# Editing a minibinder against a putative metal-dependent hydrolase

The target is a putative bacterial metal-dependent hydrolase.

Target sequence: MPTMDERKQMIQKIKDLPVKLEAVLKGLNDQQLDTPYRHGGWTVRQVVHHLADSHMNAFLRFKFMVMEDFPKIKTYDQDTWATSTEYALPLEPSLTLLRGLHVRWAAMLESVSEHDWETRKADHPENGIVTMDRMLQIYSGHGEKHCGHIKGLRDTMNW

Starting binder: VSEDIERQVRRMIEDVVARAMDQFAAADPPEEEEADVFLRLRGEAYDELRAQMLALLADAGVPPNLEFVQDGLEDLLDAMFRAQRRYRERRR

A model of the two together, with the target as the first chain:
């Protein structure tokens, strides 16, 4: 099990994500935002809107785990969601959402007691029983992984 | 998902990346075409791994696990970006 200090470090990564995301996006124009980082894949614009959707879902997953007894996790098809009309929007609505969401998300996670970290669980339809520590491990890295993909595209294109 | 399946996926990722980088080296594109070739080979690698992972889960009698497949594909992308960087550093 991670220590409370290790949990705090992972929560800090969640707290810092919007700043890191905006740094890797700095200076990109619309043509660059509409460039996929692999042929047939998502554009940078789609990745940003995906982060908003994914982290809204993650916030609620944690909230249910803390506030309810053994909740069922609702999964979704991220590729289907990425076809939704709002994924064509400018970045700012999702960036604004992420800024507020990550403040609230970090505050909620910082308030979780050590007992709750050790005991709260959910039923994931694909993965079975999941712990709050496993969820924290996944989501503390998720945004940074996508920042890495955006940075990788910038490197690929020499931007 | 079992540790054996996870180990097989890691090996699949290594093999897919190696094949893609061999194809890049064989193509030896001029500088102004490098980015397009990377994007194409990255997309082909992505599709190849997805098919292999779905086949692996099916052969093992494991129900489809969308998040496990997505995690493997994200790991592939990370490995492809690292391989691109190493290739360029060696040639520069």
């Amino acid at each position: 099990m991670p220590t409370m200090d290790e949990r705090k470090q992972m929560i800090q990564k969640i707290k810092d994500l919007p700043v890191k995301l905006e740094a890797v996006l700095k200076g990109l124009n619309d043509q660059q935002l509409d460039t996929p980082y692999r042929h047939g894949g998502w554009t940078v614009r789609q990745v940003v809107h995906h982060l908003a959707d994914s982290h809204m879902n993650a916030f609620l997953r944690f909230k249910f785990m803390v506030m309810e007894d053994f909740p069922k996790i609702k999964t979704y098809d991220q590729d289907t969601w990425a076809t939704s009309t709002e994924y064509a929007l400018p970045l700012e609505p999702s960036l604004t959402l992420l800024r507020g969401l990550h403040v609230r998300w970090a505050a909620m996670l910082e308030s979780v007691s050590e007992h709750d970290w050790e005991t709260r669980k959910a039923d994931h339809p694909e993965n079975g029983i999941v712990t709050m520590d496993r969820m924290l491990q996944i989501y503390s890295g998720h945004g940074e992984k996508h920042c890495g993909h955006i940075k990788g595209l910038r490197d690929t294109m020499n931007w | 998902v079992s540790e054996d399946i996870e180990r097989q996926v890691r090996r699949m990722i290594e093999d897919v990346v190696a094949r893609a980088m061999d194809q890049f080296a064989a193509a030896d594109p001029p500088e102004e075409e490098e980015a397009d070739v990377f994007l194409r080979l990255r997309g082909e690698a992505y599709d190849e791994l997805r098919a292999q992972m779905l086949a692996l889960l099916a052969d093992a009698g494991v129900p489809p696990n969308l998040e496990f497949v997505q995690d493997g594909l994200e790991d592939l992308l990370d490995a492809m970006f690292r391989a691109q960087r190493r290739y360029r550093e060696r040639r520069r």

Every structure and outcome here is a model's prediction, untested by experiment.

## 1. L39M + Y46F + E67Q

In silico, this mutant's affinity declines relative to the running best, the starting binder. Met39 keeps its backbone hydrogen bond to target His39 but trades contact with the target's Tyr37 for Pro36 and Arg38. Phe46 lacks the hydroxyl that bonded to target Arg38, and neutral Gln67 gives up a salt bridge to target Arg61 and a hydrogen bond to target His124. These polar losses are plausible causes, though no edit is isolated.

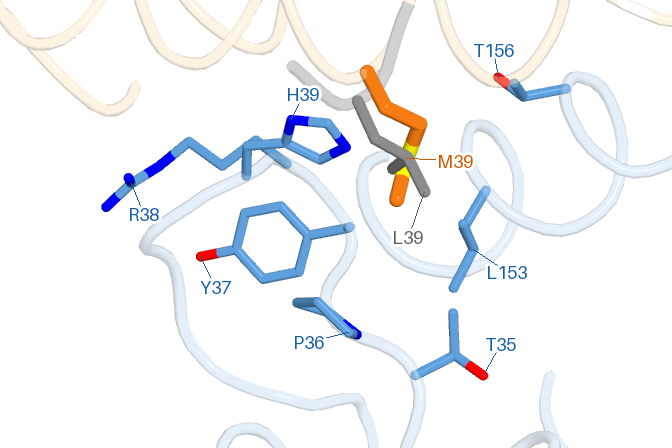
L39M near target Pro36, Tyr37, Arg38 and His39, with the old side chain gray, the new one orange and target residues blue. The close-ups each come from a single predicted structure, whose polar contacts are dashed; the text follows the consensus of the predictions, so the two can differ.

## 2. G43L + E74W + L77A

The predicted binding call for this mutant is a large loss, and the model finds no reliable placement for it. In the running best, Glu74 pairs with target Lys145, Leu77 rests against target Tyr37 and His149, and Gly43 grazes target Arg38 and His39. Removing the charge, shortening the leucine or adding bulk could each be responsible.

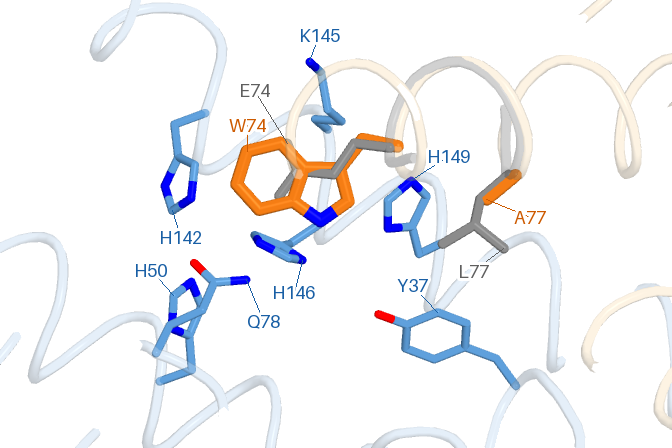
E74W and L77A, laid onto the earlier pose, near target Tyr37, Lys145 and His149.

## 3. R40P + L77F + Q84K

Judged against the running best, this mutant confers greatly diminished predicted binding, with no dependable bound structure. Binder Arg40 only brushes target His39, but proline may disrupt its helix. The other edits put a ring beside target Tyr37 and replace the glutamine that hydrogen-bonds to target Thr156. Their effects cannot be separated.

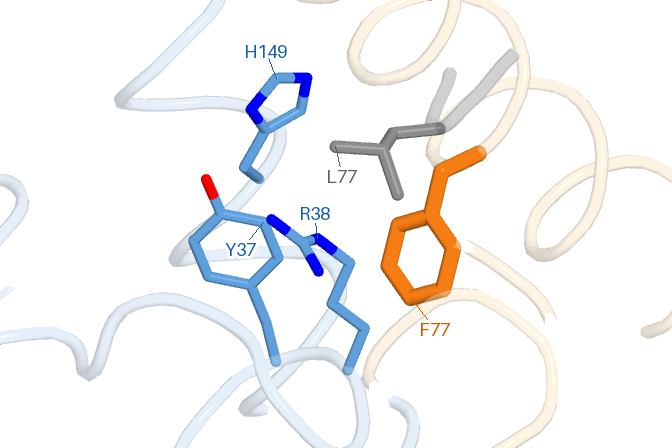
L77F, laid onto the earlier pose, near target Tyr37, Arg38 and His149.

## 4. Y46F + D78I

What this pair produces in the model is much weaker binding. Phe46 still leans on target Arg38, without the hydrogen bond. Ile78, in the binder's third helix, touches target Gly148 and His149 but cannot reproduce the aspartate's hydrogen bond to that histidine. Binder Leu39 also loses its backbone bond to target His39. The added greasy contact seems a poor exchange for these polar links.

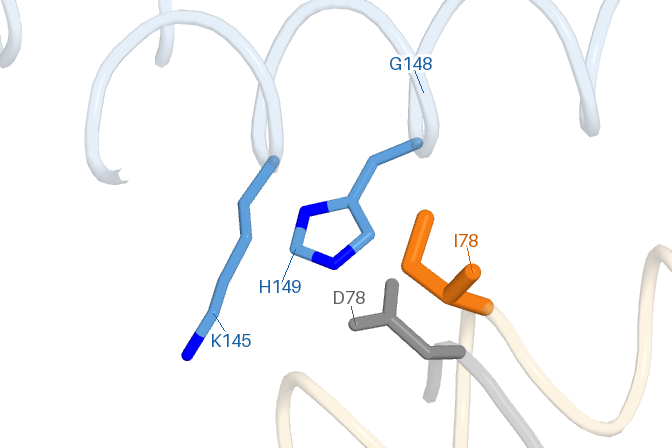
D78I near target Lys145, Gly148 and His149.

## 5. R88K

In silico, the R88K mutant's affinity falls below the running best. Late in the third helix, binder Arg88 hydrogen-bonds to the backbone of target Asp155 and Thr156. Lysine keeps the Asp155 bond and reaches target Asn158, but lets go of Thr156. Since the charge is unchanged, arginine's broad guanidinium group probably fits this helix end better.

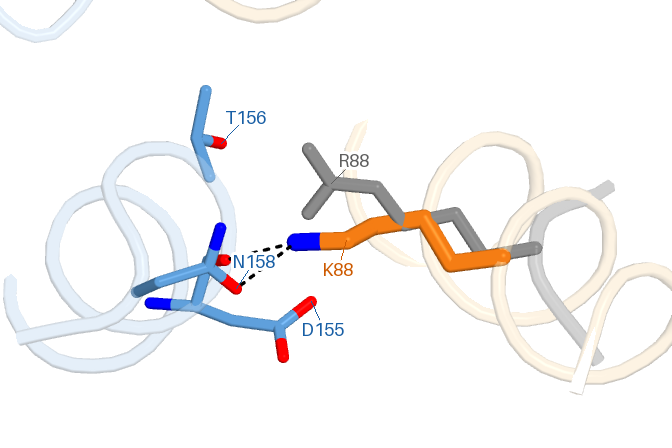
R88K near target Asp155, Thr156 and Asn158.

## 6. E74D

The computed binding call for E74D is a gain, making it the running best. Binder Glu74 lay against target Lys145 and His149, forming a salt bridge with the lysine. The shorter Asp74 touches Lys145 without that bridge, and binder Asp78 loses its hydrogen bond to target His149. The contacts do not explain the improvement.

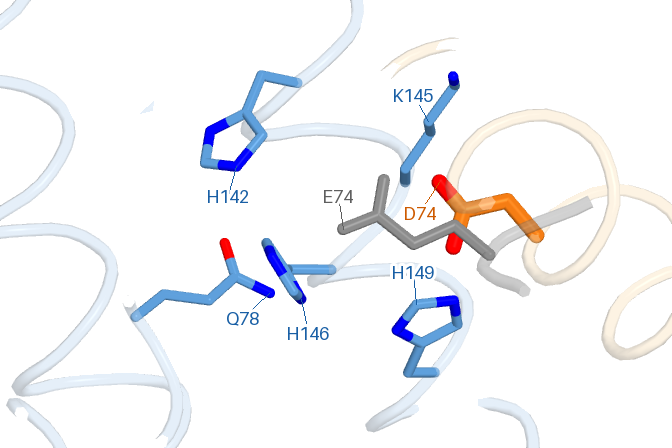
E74D near target His142, Lys145, His146 and His149.

## 7. D71E

Judged against the running best, D71E confers no appreciable change in predicted binding. Binder Asp71 forms a salt bridge with target Lys145, whereas the longer glutamate pairs with target Arg134. One ion pair appears to substitute for another, and Asp71 stays.

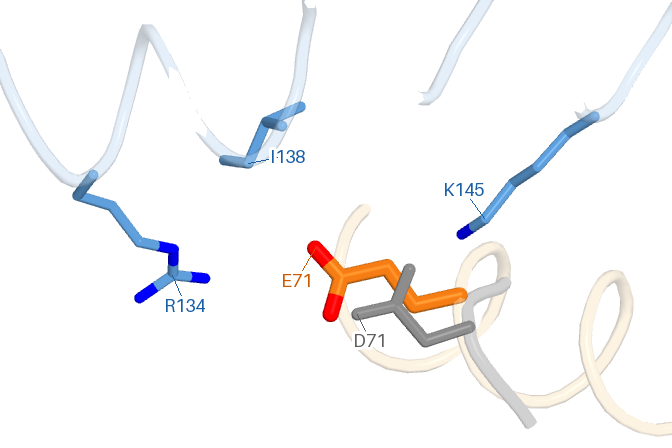
D71E near target Arg134, Ile138 and Lys145.

## 8. L77T

What L77T produces is far weaker predicted binding, with no trustworthy docked structure. This lone edit shows that binder position 77, beside target Tyr37 and His149, is sensitive. Threonine is short, uncharged and less suited to helices, so it may give up leucine's contacts while offering nothing in return.

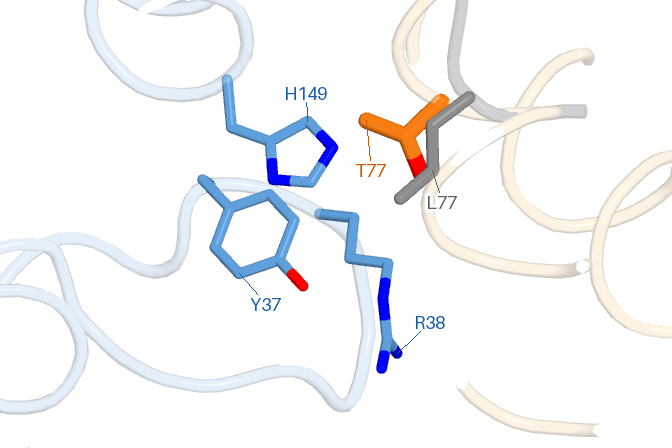
L77T near target Tyr37, Arg38 and His149.

## 9. Y46H + Q84R

In silico, this mutant's affinity drops steeply from the running best, and its placement is unresolved. The edits replace the tyrosine bonded to target Arg38 and the glutamine bonded to target Thr156. Both mutants with a positive residue at binder position 84 have fared badly, but each carries other edits, so charge is only a suspect.

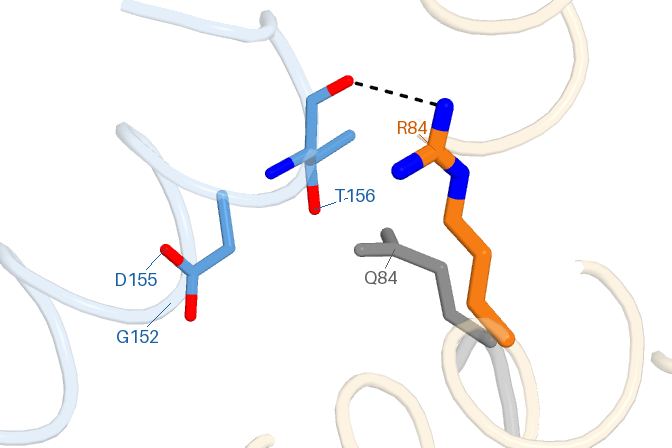
Q84R near target Gly152, Asp155 and Thr156.

## 10. D36E + R92Q

The predicted binding call for this pair is essentially no change, so neither edit is kept. Glu36, in the binder's second helix, reaches target His39 with a hydrogen bond that aspartate lacked. The binder's last residue has no lasting target contact in either form. A new bond at the rim may be worth little where water competes for it.

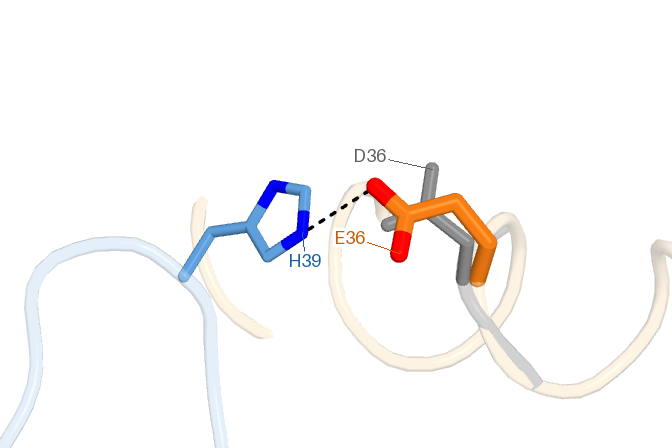
D36E near target His39.

## 11. Q70N + D78T

Judged against the running best, this pair confers improved predicted binding and is carried forward. Asn70 settles against target Gln78, which the longer glutamine only skimmed. Binder Asp78 had no stable contact, while Thr78 hydrogen-bonds to target His149 through both side chain and backbone. Binder Glu67 also regains its salt bridge to target Arg61. Threonine resembles the earlier isoleucine in shape but has a hydroxyl, which may matter, although the two edits share the credit.

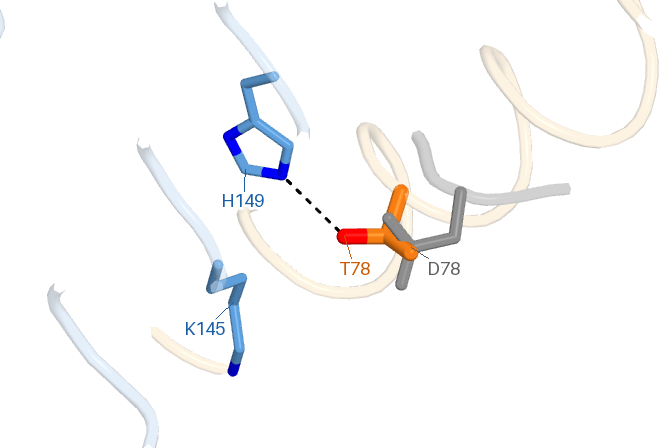
D78T near target Lys145 and His149.

## 12. P64M + E67Y + L77F

What this mutant produces is much weaker computed binding, in a shifted pose. Tyr67 abandons glutamate's links to target Arg61 and His124 and lies against target Asn127, Arg134 and Ile138. Phe77 touches target Tyr37 and Gly152 as well as His149, while Met64, like the proline before it, hardly meets target Glu126. Binder Asn65 loses its hold on target Glu126 and Asn127. The new aromatic contacts apparently cannot replace this polar network.

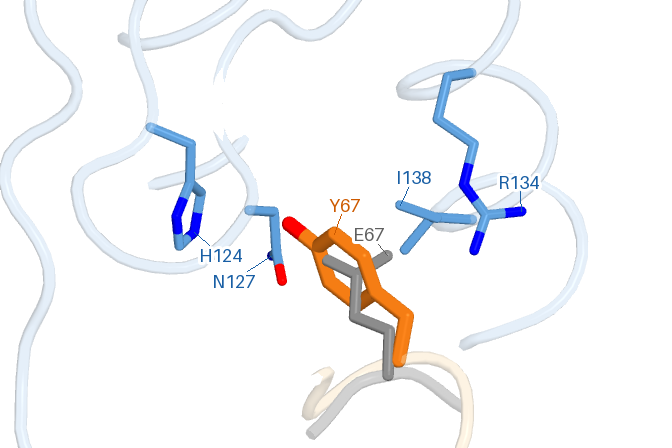
E67Y, with the old binder laid onto the new pose, near target His124, Asn127, Arg134 and Ile138.

## 13. D4E

In silico, the D4E mutant's affinity is on par with the running best, which stands. Position 4 lies in the binder's first helix, and neither acid makes sustained contact with the target, consistent with a neutral result.

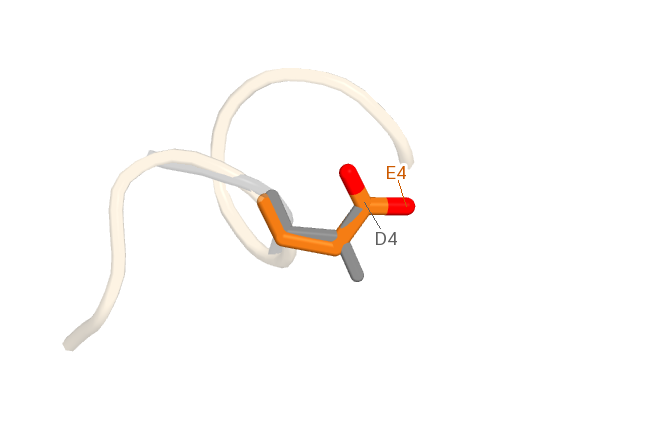
D4E, with no target residue close enough to be drawn.

## 14. R40K + N65G

The modelled binding call for this pair is a loss. Lys40 makes fuller contact with target His39 than arginine did. In the loop before the binder's third helix, however, Gly65 gives up asparagine's hydrogen bond to target Asn127 and most of its contact with target Glu126. Glycine may also loosen the loop, making it the likelier, though unproven, cause.

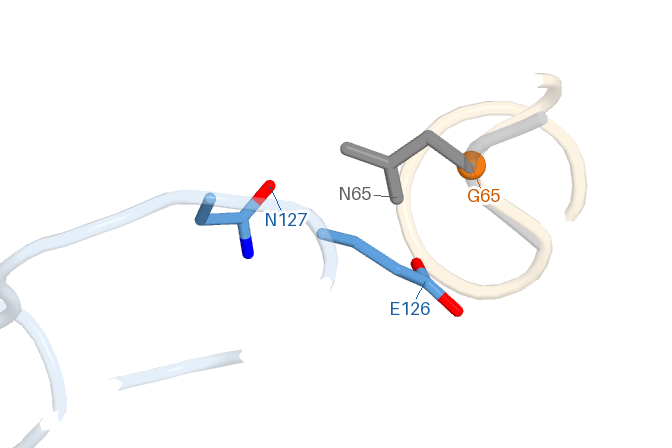
N65G near target Glu126 and Asn127.

## 15. R42A + L77D + Q84F

Judged against the running best, this mutant confers improved predicted binding and takes its place. Leu77 was touching only target His149. Asp77 keeps that contact, hydrogen-bonds to target Tyr37 and forms a salt bridge with target Arg38, a pairing unavailable to alanine, threonine or phenylalanine.

Ala42 surrenders arginine's hydrogen bonds to the target's Tyr37 backbone and Thr156, but also removes a positive charge beside target Arg38, perhaps helping the aspartate. Phe84 rests on target Thr156 without glutamine's hydrogen bond, and binder Leu39 gains contact with target Leu153. No edit can be credited alone.

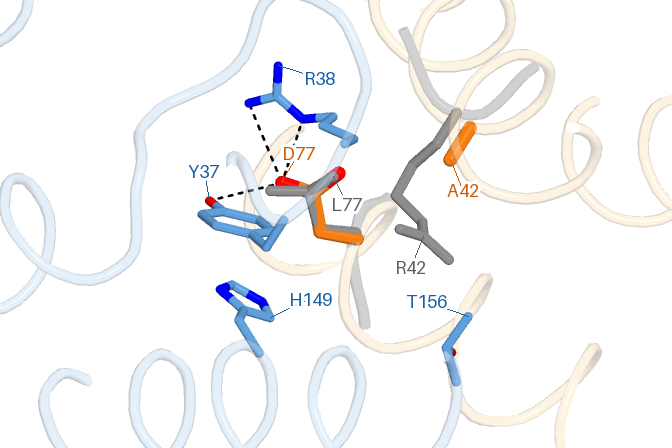
L77D and R42A near target Tyr37, Arg38, His149 and Thr156.

## 16. F38Y

What F38Y produces is practically unaltered predicted binding, and it is not kept. Either ring at binder position 38 only grazes target Thr156, and the added hydroxyl finds no target partner. Binder Leu39 recovers contact with target Tyr37, to no evident benefit.

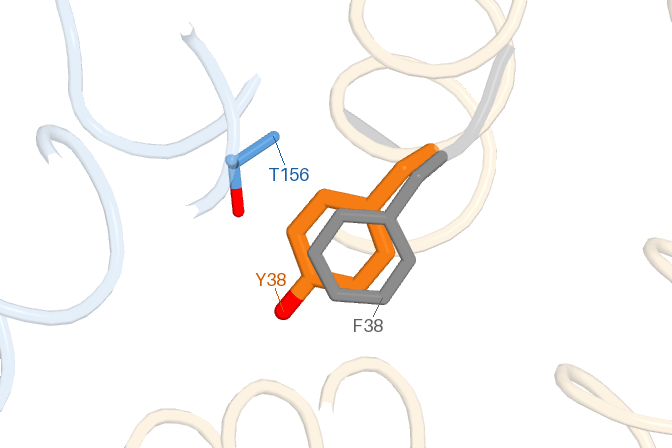
F38Y near target Thr156.

## The best design

The overall best is mutant 15, which carries R42A + Q70N + E74D + L77D + D78T + Q84F. It is predicted to bind far better than the starting design, and its interface is modelled with confidence.

Final binder: VSEDIERQVRRMIEDVVARAMDQFAAADPPEEEEADVFLRLAGEAYDELRAQMLALLADAGVPPNLEFVNDGLDDLDTAMFRAFRRYRERRR

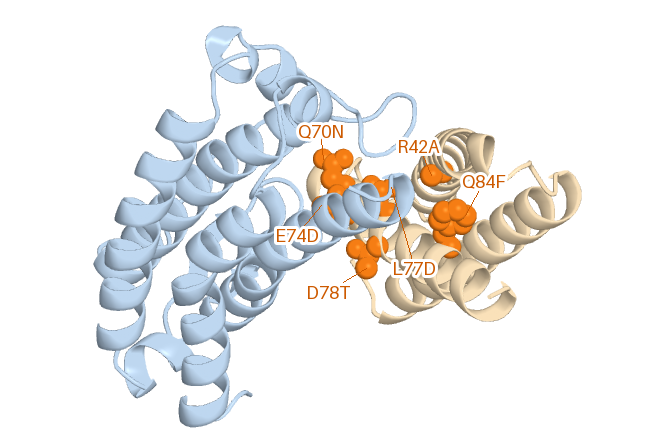
The whole final complex, with the target pale blue, the binder pale orange and side chains that differ from the start as orange spheres.

## What this target wants from a binder

The predictions favor a third helix that presents short polar side chains to target Tyr37, Arg38, Lys145 and His149. On the binder, that means aspartate at 74 and 75, a hydrogen-bonding threonine at 78, and aspartate at 77, which was tried only alongside Ala42 and Phe84. Farther along, binder Phe81 and Phe84 supply nonpolar contact with the target surface from His149 to Thr156, and arginine is preferred to lysine at 88.

On one flank, the favored designs keep binder Asn65 and Glu67 bonded to target Arg61, His124, Glu126 and Asn127, with Asn70 against target Gln78. On the other, they keep binder Leu39 and Tyr46 against the target loop bearing Arg38 and His39.

The predictions argue most directly against binder Thr77 and Lys88. Evidence from combined edits also cautions against bulky nonpolar residues at 74, 77 or 78, positive charge at 84, glycine at 65, proline within the second helix, and replacing Tyr46 or Glu67. Conservative edits at binder positions 4, 36, 38, 71 and 92 are expected to change little.